Biochemist: The target is an RlpA-like protein double-psi beta-barrel domain-containing protein from Basidiomycota.

Target sequence: MQFTLTLATIVAAAASVTAAPLKRSGTATFYYTATGNRGSCGSYLNDSDSIVAVSQADMNQGLCGQQVTIQNLNNGQTATATVQDTCPGCGSGGLDLSPSVFNQLGNAAQGTLPITYWYN

Starting minibinder: MEIKYVEKNDKSVPPIVKKALKKIGITLEDIEEIAVLYAEDGFILSFEYLKDDTWWHYNFLPEGVEQ

Structural biologist: All the structures and outcomes here come from computational prediction, not from measurement in a lab.

Biochemist: The first trial puts W56Y into the binder. What happens?

Structural biologist: It is predicted to bind more weakly. W56, on the binder's fourth strand, rests against the target's S40, T86 and P88. Tyrosine keeps T86 and P88 but loses S40, although the binder's Y49 settles closer to P88. The larger indole probably spans this patch better. The starting design remains our template, the best design so far.

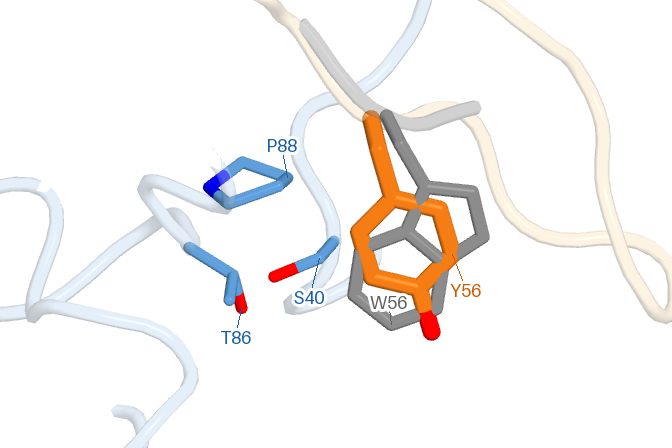
W56Y beside target S40, T86 and P88, with the old side chain gray, the new one orange and target residues blue. These views use one predicted model apiece and draw its polar contacts as dashes; the discussion ignores those that don't recur across predictions.

Biochemist: What about its neighbor, with H57R?

Structural biologist: Predicted binding is much weaker. H57 packs against the target's Y31 and C87 and hydrogen-bonds to D85, D96 and the T86 backbone. With arginine, no reliable pose emerges. A positive charge might seem ideal near aspartates, but the site may need histidine's compact shape.

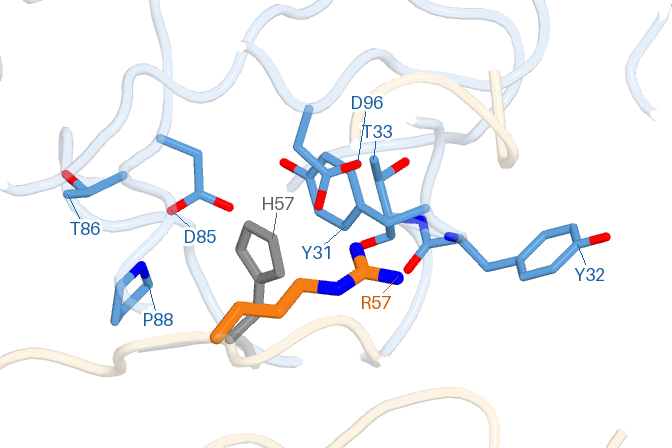
H57R overlaid on the template's pose, with target residues including Y31, D85, T86 and D96.

Biochemist: And Y49V, on the third strand?

Structural biologist: This variant is predicted to bind far more weakly. Y49 only grazes the target's P88, yet valine leaves the placement uncertain. So light a contact doesn't explain the loss.

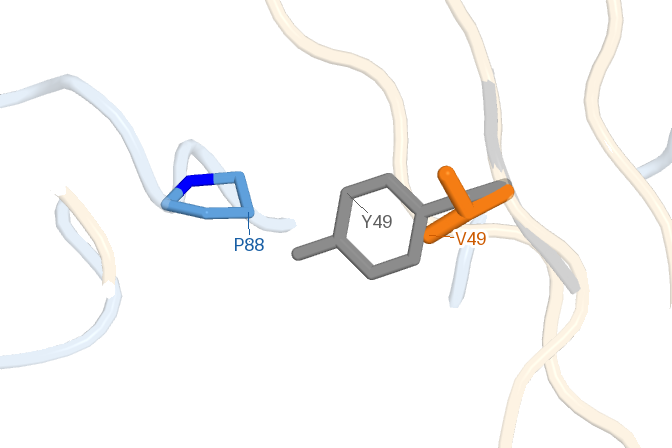
Y49V near target P88, superimposed on the template's pose.

Biochemist: How does H57R/Q67H fare?

Structural biologist: Much weaker binding is predicted, with no dependable pose. Q67, at the binder's C-terminus, just brushes the target's G89, C90 and G91. H57R has this effect alone, so we learn little about Q67H.

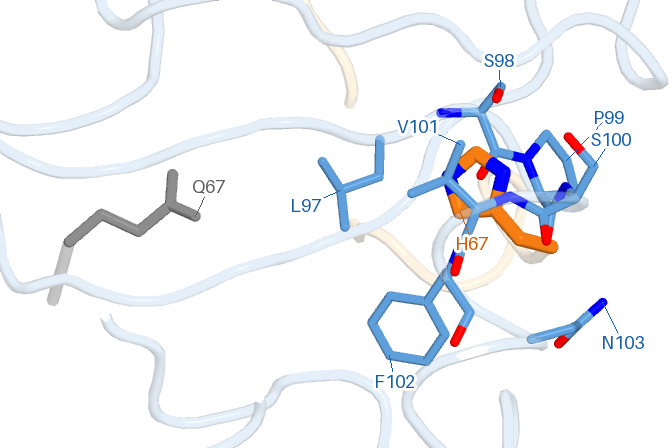
Q67H overlaid on the template's pose, with target L97 through N103.

Biochemist: What does W55Q do?

Structural biologist: It greatly weakens predicted binding. W55, on the fourth strand, lies against the target's N37, and the glutamine variant has no convincing placement. Glutamine could in principle hydrogen-bond to asparagine, but I suspect the broad ring surface matters more.

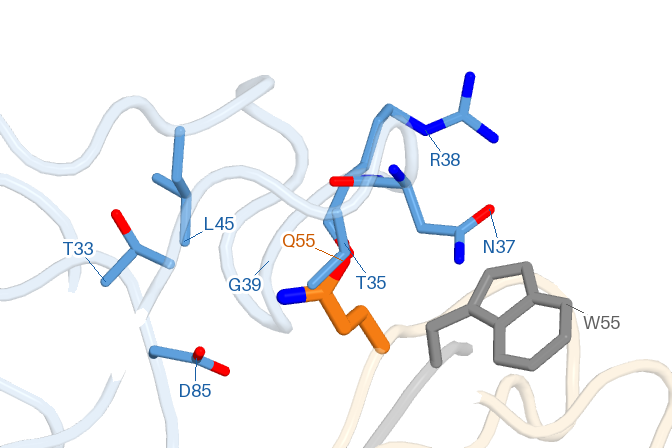
W55Q with nearby target residues, including T35, N37, R38 and G39.

Biochemist: Suppose the substitution is E48P.

Structural biologist: Then the design is expected to bind much more weakly. E48, on the third strand, hydrogen-bonds to the target's T35 and N37 and packs against T35. The proline variant cannot be placed reliably. Proline's side chain can't make those bonds, and it may also distort the strand.

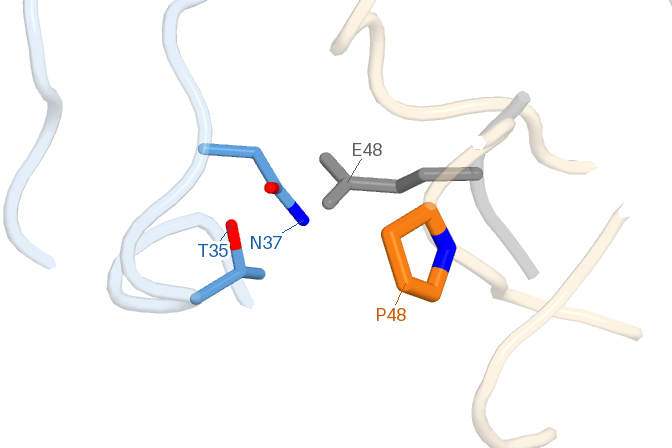
E48P beside target T35 and N37.

Biochemist: What comes of Y58K/L61V?

Structural biologist: The pair is predicted to bind far more weakly. Y58, on the fourth strand, covers the target's G89, while L61, in the following loop, skims T29. No clear pose survives, and I can't divide the effect between the substitutions.

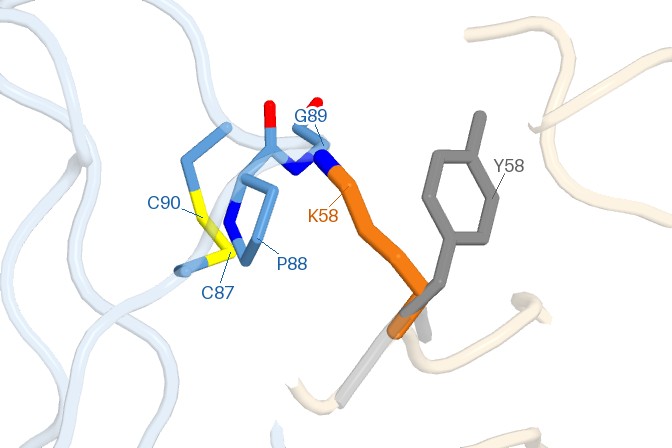
Y58K superimposed on the template's pose, with target C87, P88, G89 and C90.

Biochemist: And E48K/Q67K?

Structural biologist: Predicted binding drops sharply, and the pose is unresolved. Lysine reverses the charge at 48 and cannot accept hydrogen bonds as glutamate does at the target's T35 and N37. That seems likelier to matter than Q67's faint contacts, but neither substitution is isolated.

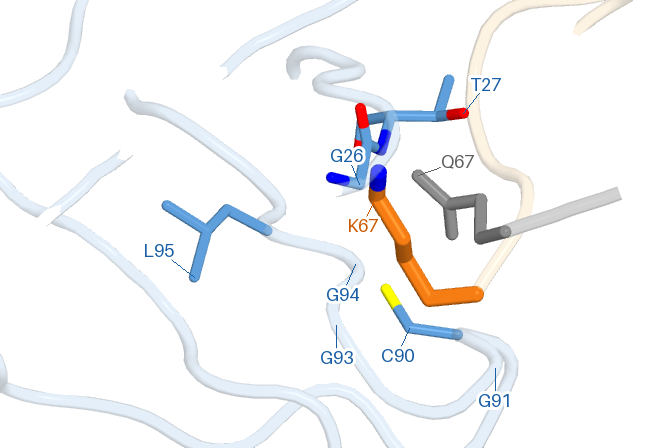
Q67K overlaid on the template's pose, with target residues including C90, G91, G93 and G94.

Biochemist: How about E48S/N59H?

Structural biologist: That design is predicted to bind more weakly. Serine barely reaches the target's T35 and loses E48's hydrogen bonds. On the fourth strand, H59 preserves N59's bonds to the target's F30 backbone and D96, and its packing on Y31 and D96, while adding a bond to T29.

The binder's H57 also changes partners, leaving Y31, C87 and the T86 backbone for T35 and the R38 backbone. Either substitution could be responsible, but a new hydrogen bond evidently doesn't guarantee a better interface.

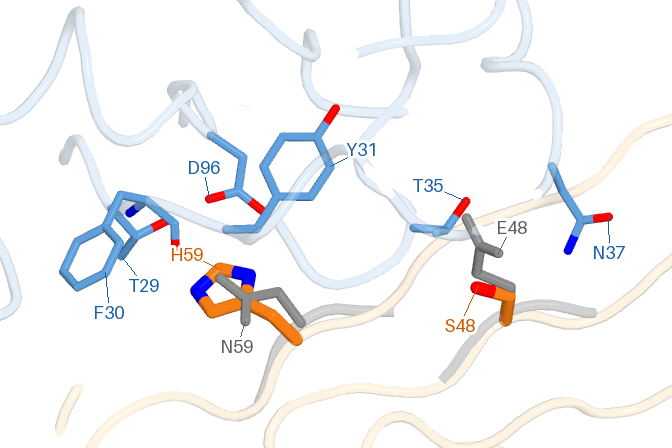
E48S and N59H with target T29, F30, Y31, T35, N37 and D96.

Biochemist: What is the result of P62V?

Structural biologist: The prediction is for much weaker binding. P62, in the binder's C-terminal loop, sits against the target's T112. Valine is similar in size but gives no trustworthy pose, so proline's rigidity may be what holds this loop in position.

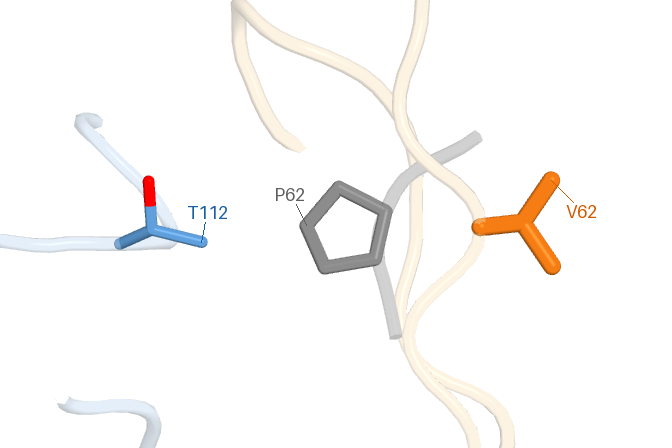
P62V next to target T112.

Biochemist: And Y58L?

Structural biologist: It is predicted to bind much more weakly, with its placement in doubt. The target's G89 has no side chain, so a flat ring can lie close to its backbone. Branched leucine may fit poorly there, and it also lacks tyrosine's hydroxyl.

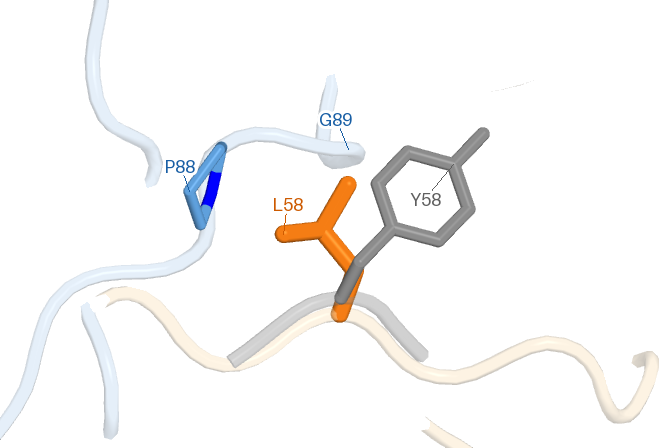
Y58L superimposed on the template's pose, near target P88 and G89.

Biochemist: What does E48M give?

Structural biologist: Far weaker predicted binding, without a settled pose. Methionine has roughly glutamate's reach but no carboxylate for the target's T35 and N37. This suggests that filling the space isn't enough and the polar end matters.

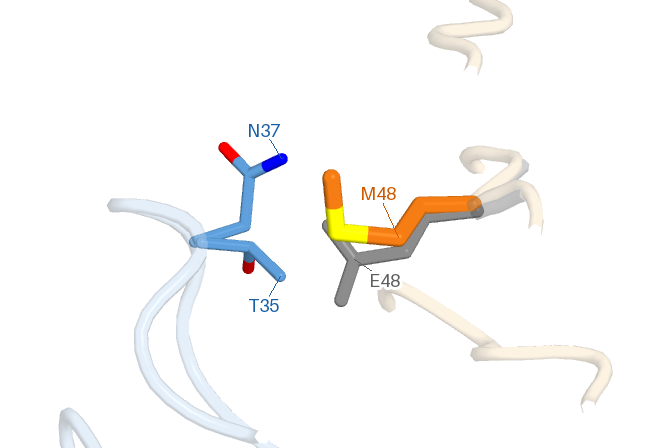
E48M overlaid on the template's pose, beside target T35 and N37.

Biochemist: And combined, as E48M/W56Y?

Structural biologist: The combination is expected to bind much more weakly and can't be positioned with confidence. It alters the partners of both the target's T35/N37 loop and its S40/T86/P88 patch. Each substitution is unfavorable alone, and there is no sign of compensation.

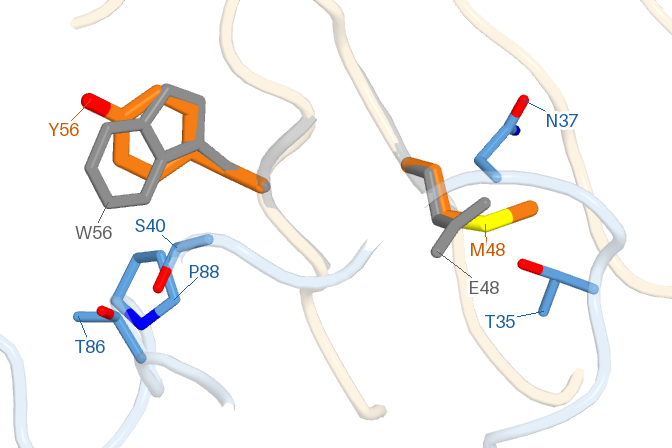
E48M and W56Y superimposed on the template's pose, with target T35, N37, S40, T86 and P88.

Biochemist: What happens with Y49F?

Structural biologist: Predicted binding falls steeply, and no reliable pose remains. Phenylalanine keeps the ring and removes only the hydroxyl. Since valine also lacks it, that group may matter, perhaps within the binder itself. The glancing contact with the target's P88 offers no explanation.

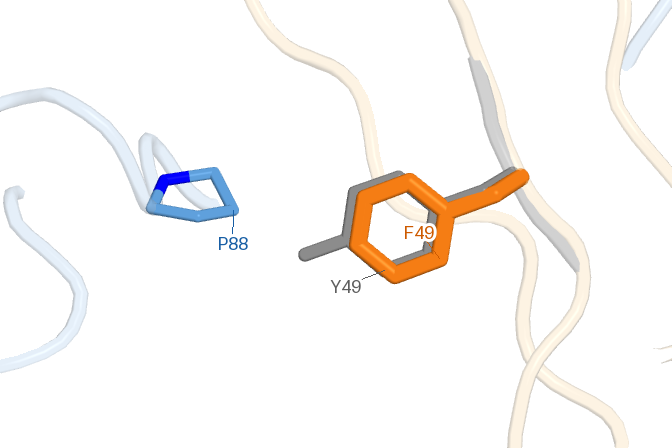
Y49F overlaid on the template's pose, near target P88.

Biochemist: And M1N, at the N-terminus?

Structural biologist: This one is predicted to bind far more weakly. M1 packs on the target's Y32, as do the binder's L37 and L45. The asparagine variant has no clear placement, plausibly because a short polar side chain weakens that hydrophobic cluster.

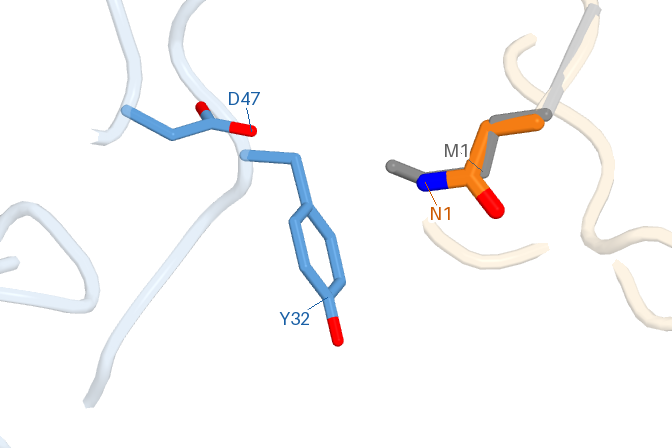
M1N with target Y32 and D47.

Biochemist: Where does Y58F leave us?

Structural biologist: With much weaker predicted binding and an uncertain pose. Phenylalanine should be able to cover the target's G89, so a flat ring alone seems insufficient. Every replacement tried here lacks the hydroxyl, although the modelled contacts reveal no target partner for it.

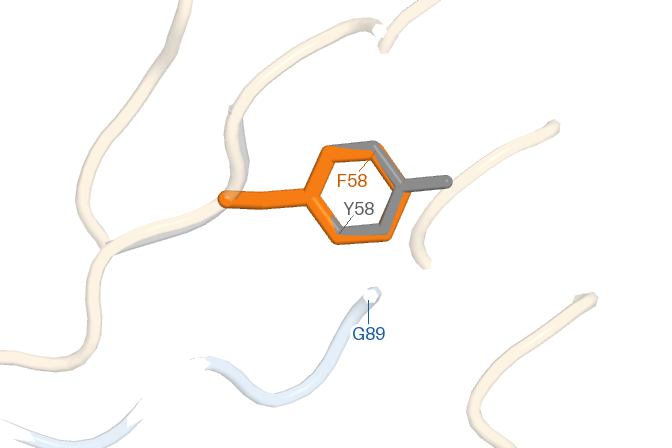
Y58F beside target G89.

Biochemist: What about N9D?

Structural biologist: It is predicted to bind more tightly and becomes the template. Position 9 lies in a binder loop, and neither residue makes steady contact with the target. Meanwhile, W56 loses the target's P88, and H57 loses C87 and its bond to the T86 backbone. The contacts don't account for the gain; the added negative charge may act indirectly.

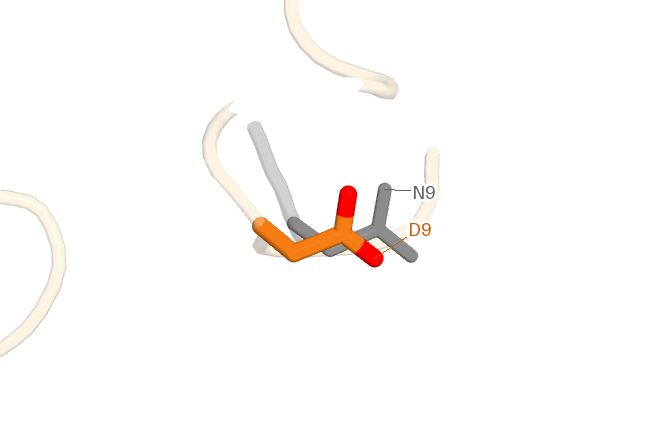
N9D, with no target residue close enough to be drawn.

Biochemist: On that template, how does I3L/W56Y do?

Structural biologist: It is predicted to bind more weakly than the N9D template. On the first strand, leucine packs against the target's T35 just as isoleucine does. Y56 keeps T86 and trades S40 for P88, the binder's Y49 also packs on P88, and W55 loses a hydrogen bond it makes to N37 in this template. The result echoes W56Y alone, but I3L's share is unknown. Neither is kept.

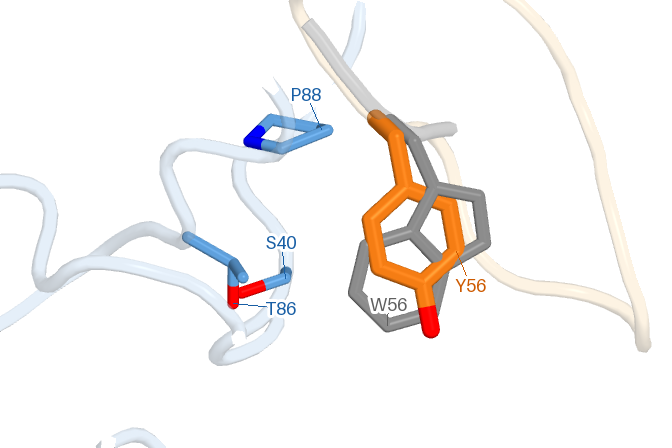
W56Y with target S40, T86 and P88.

Biochemist: And F43K/V65K?

Structural biologist: This design is predicted to bind much more tightly, so both substitutions join N9D. Position 43 is in a binder loop and has no steady target contact before or after. In the C-terminal loop, V65 packs on the target's T112, whereas K65 only brushes T29.

Elsewhere, the binder's L37 gains packing on Y32, W56 regains P88, and H57 gains a hydrogen bond to D85, while L61 loses T29 and Q67 loses C90. Replacing hydrophobic loop residues with lysine may let the main interface seat better, but I can't credit either substitution alone.

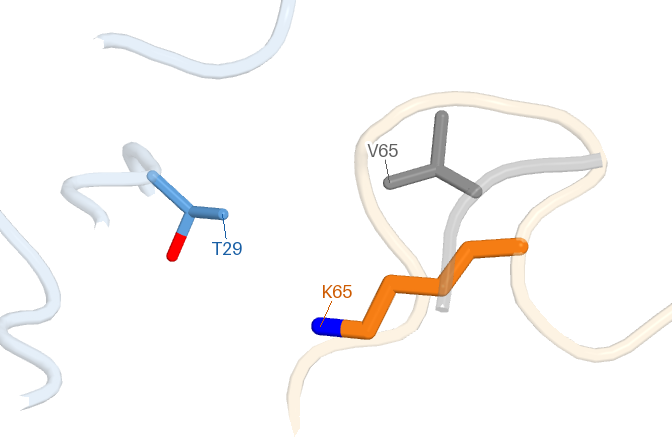
V65K near target T29, with the previous binder overlaid on the new pose.

Biochemist: Which design is best overall?

Structural biologist: The one carrying N9D/F43K/V65K. It is predicted to bind much more tightly than the starting design, with a confidently modelled interface.

Final sequence: MEIKYVEKDDKSVPPIVKKALKKIGITLEDIEEIAVLYAEDGKILSFEYLKDDTWWHYNFLPEGKEQ

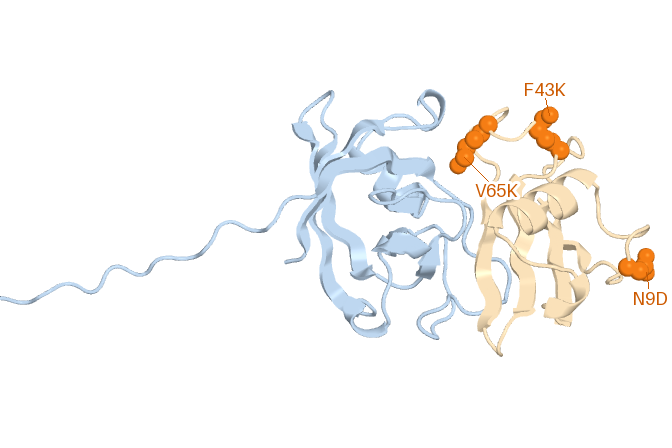
The whole final complex, with the target pale blue, the binder pale orange and side chains that differ from the start as orange spheres.

Biochemist: So what does this target want from a binder?

Structural biologist: The predictions favor an interface centered on the binder's fourth strand. That means large aromatics at W55, against the target's N37, and W56, across S40, T86 and P88, with a tyrosine at 58 over G89. Compact polar side chains, H57 and N59, engage the target's D85 and D96 and the F30 and T86 backbones.

Around that strand, they favor glutamate at 48 for hydrogen bonds to the target's T35 and N37, a hydrophobic cluster of M1, L37 and L45 on Y32, and a rigid P62 against G111 and T112. The contacts of I3, Y5, I24 and T54 persist, though none is tested alone.

They disfavor arginine at 57, smaller side chains at 55 or 56, a short polar residue at 1, and removing the carboxylate at 48 or the hydroxyls at 49 and 58. The predicted gains come from charged residues in loops at or beyond the interface's edge, with the central side chains left intact.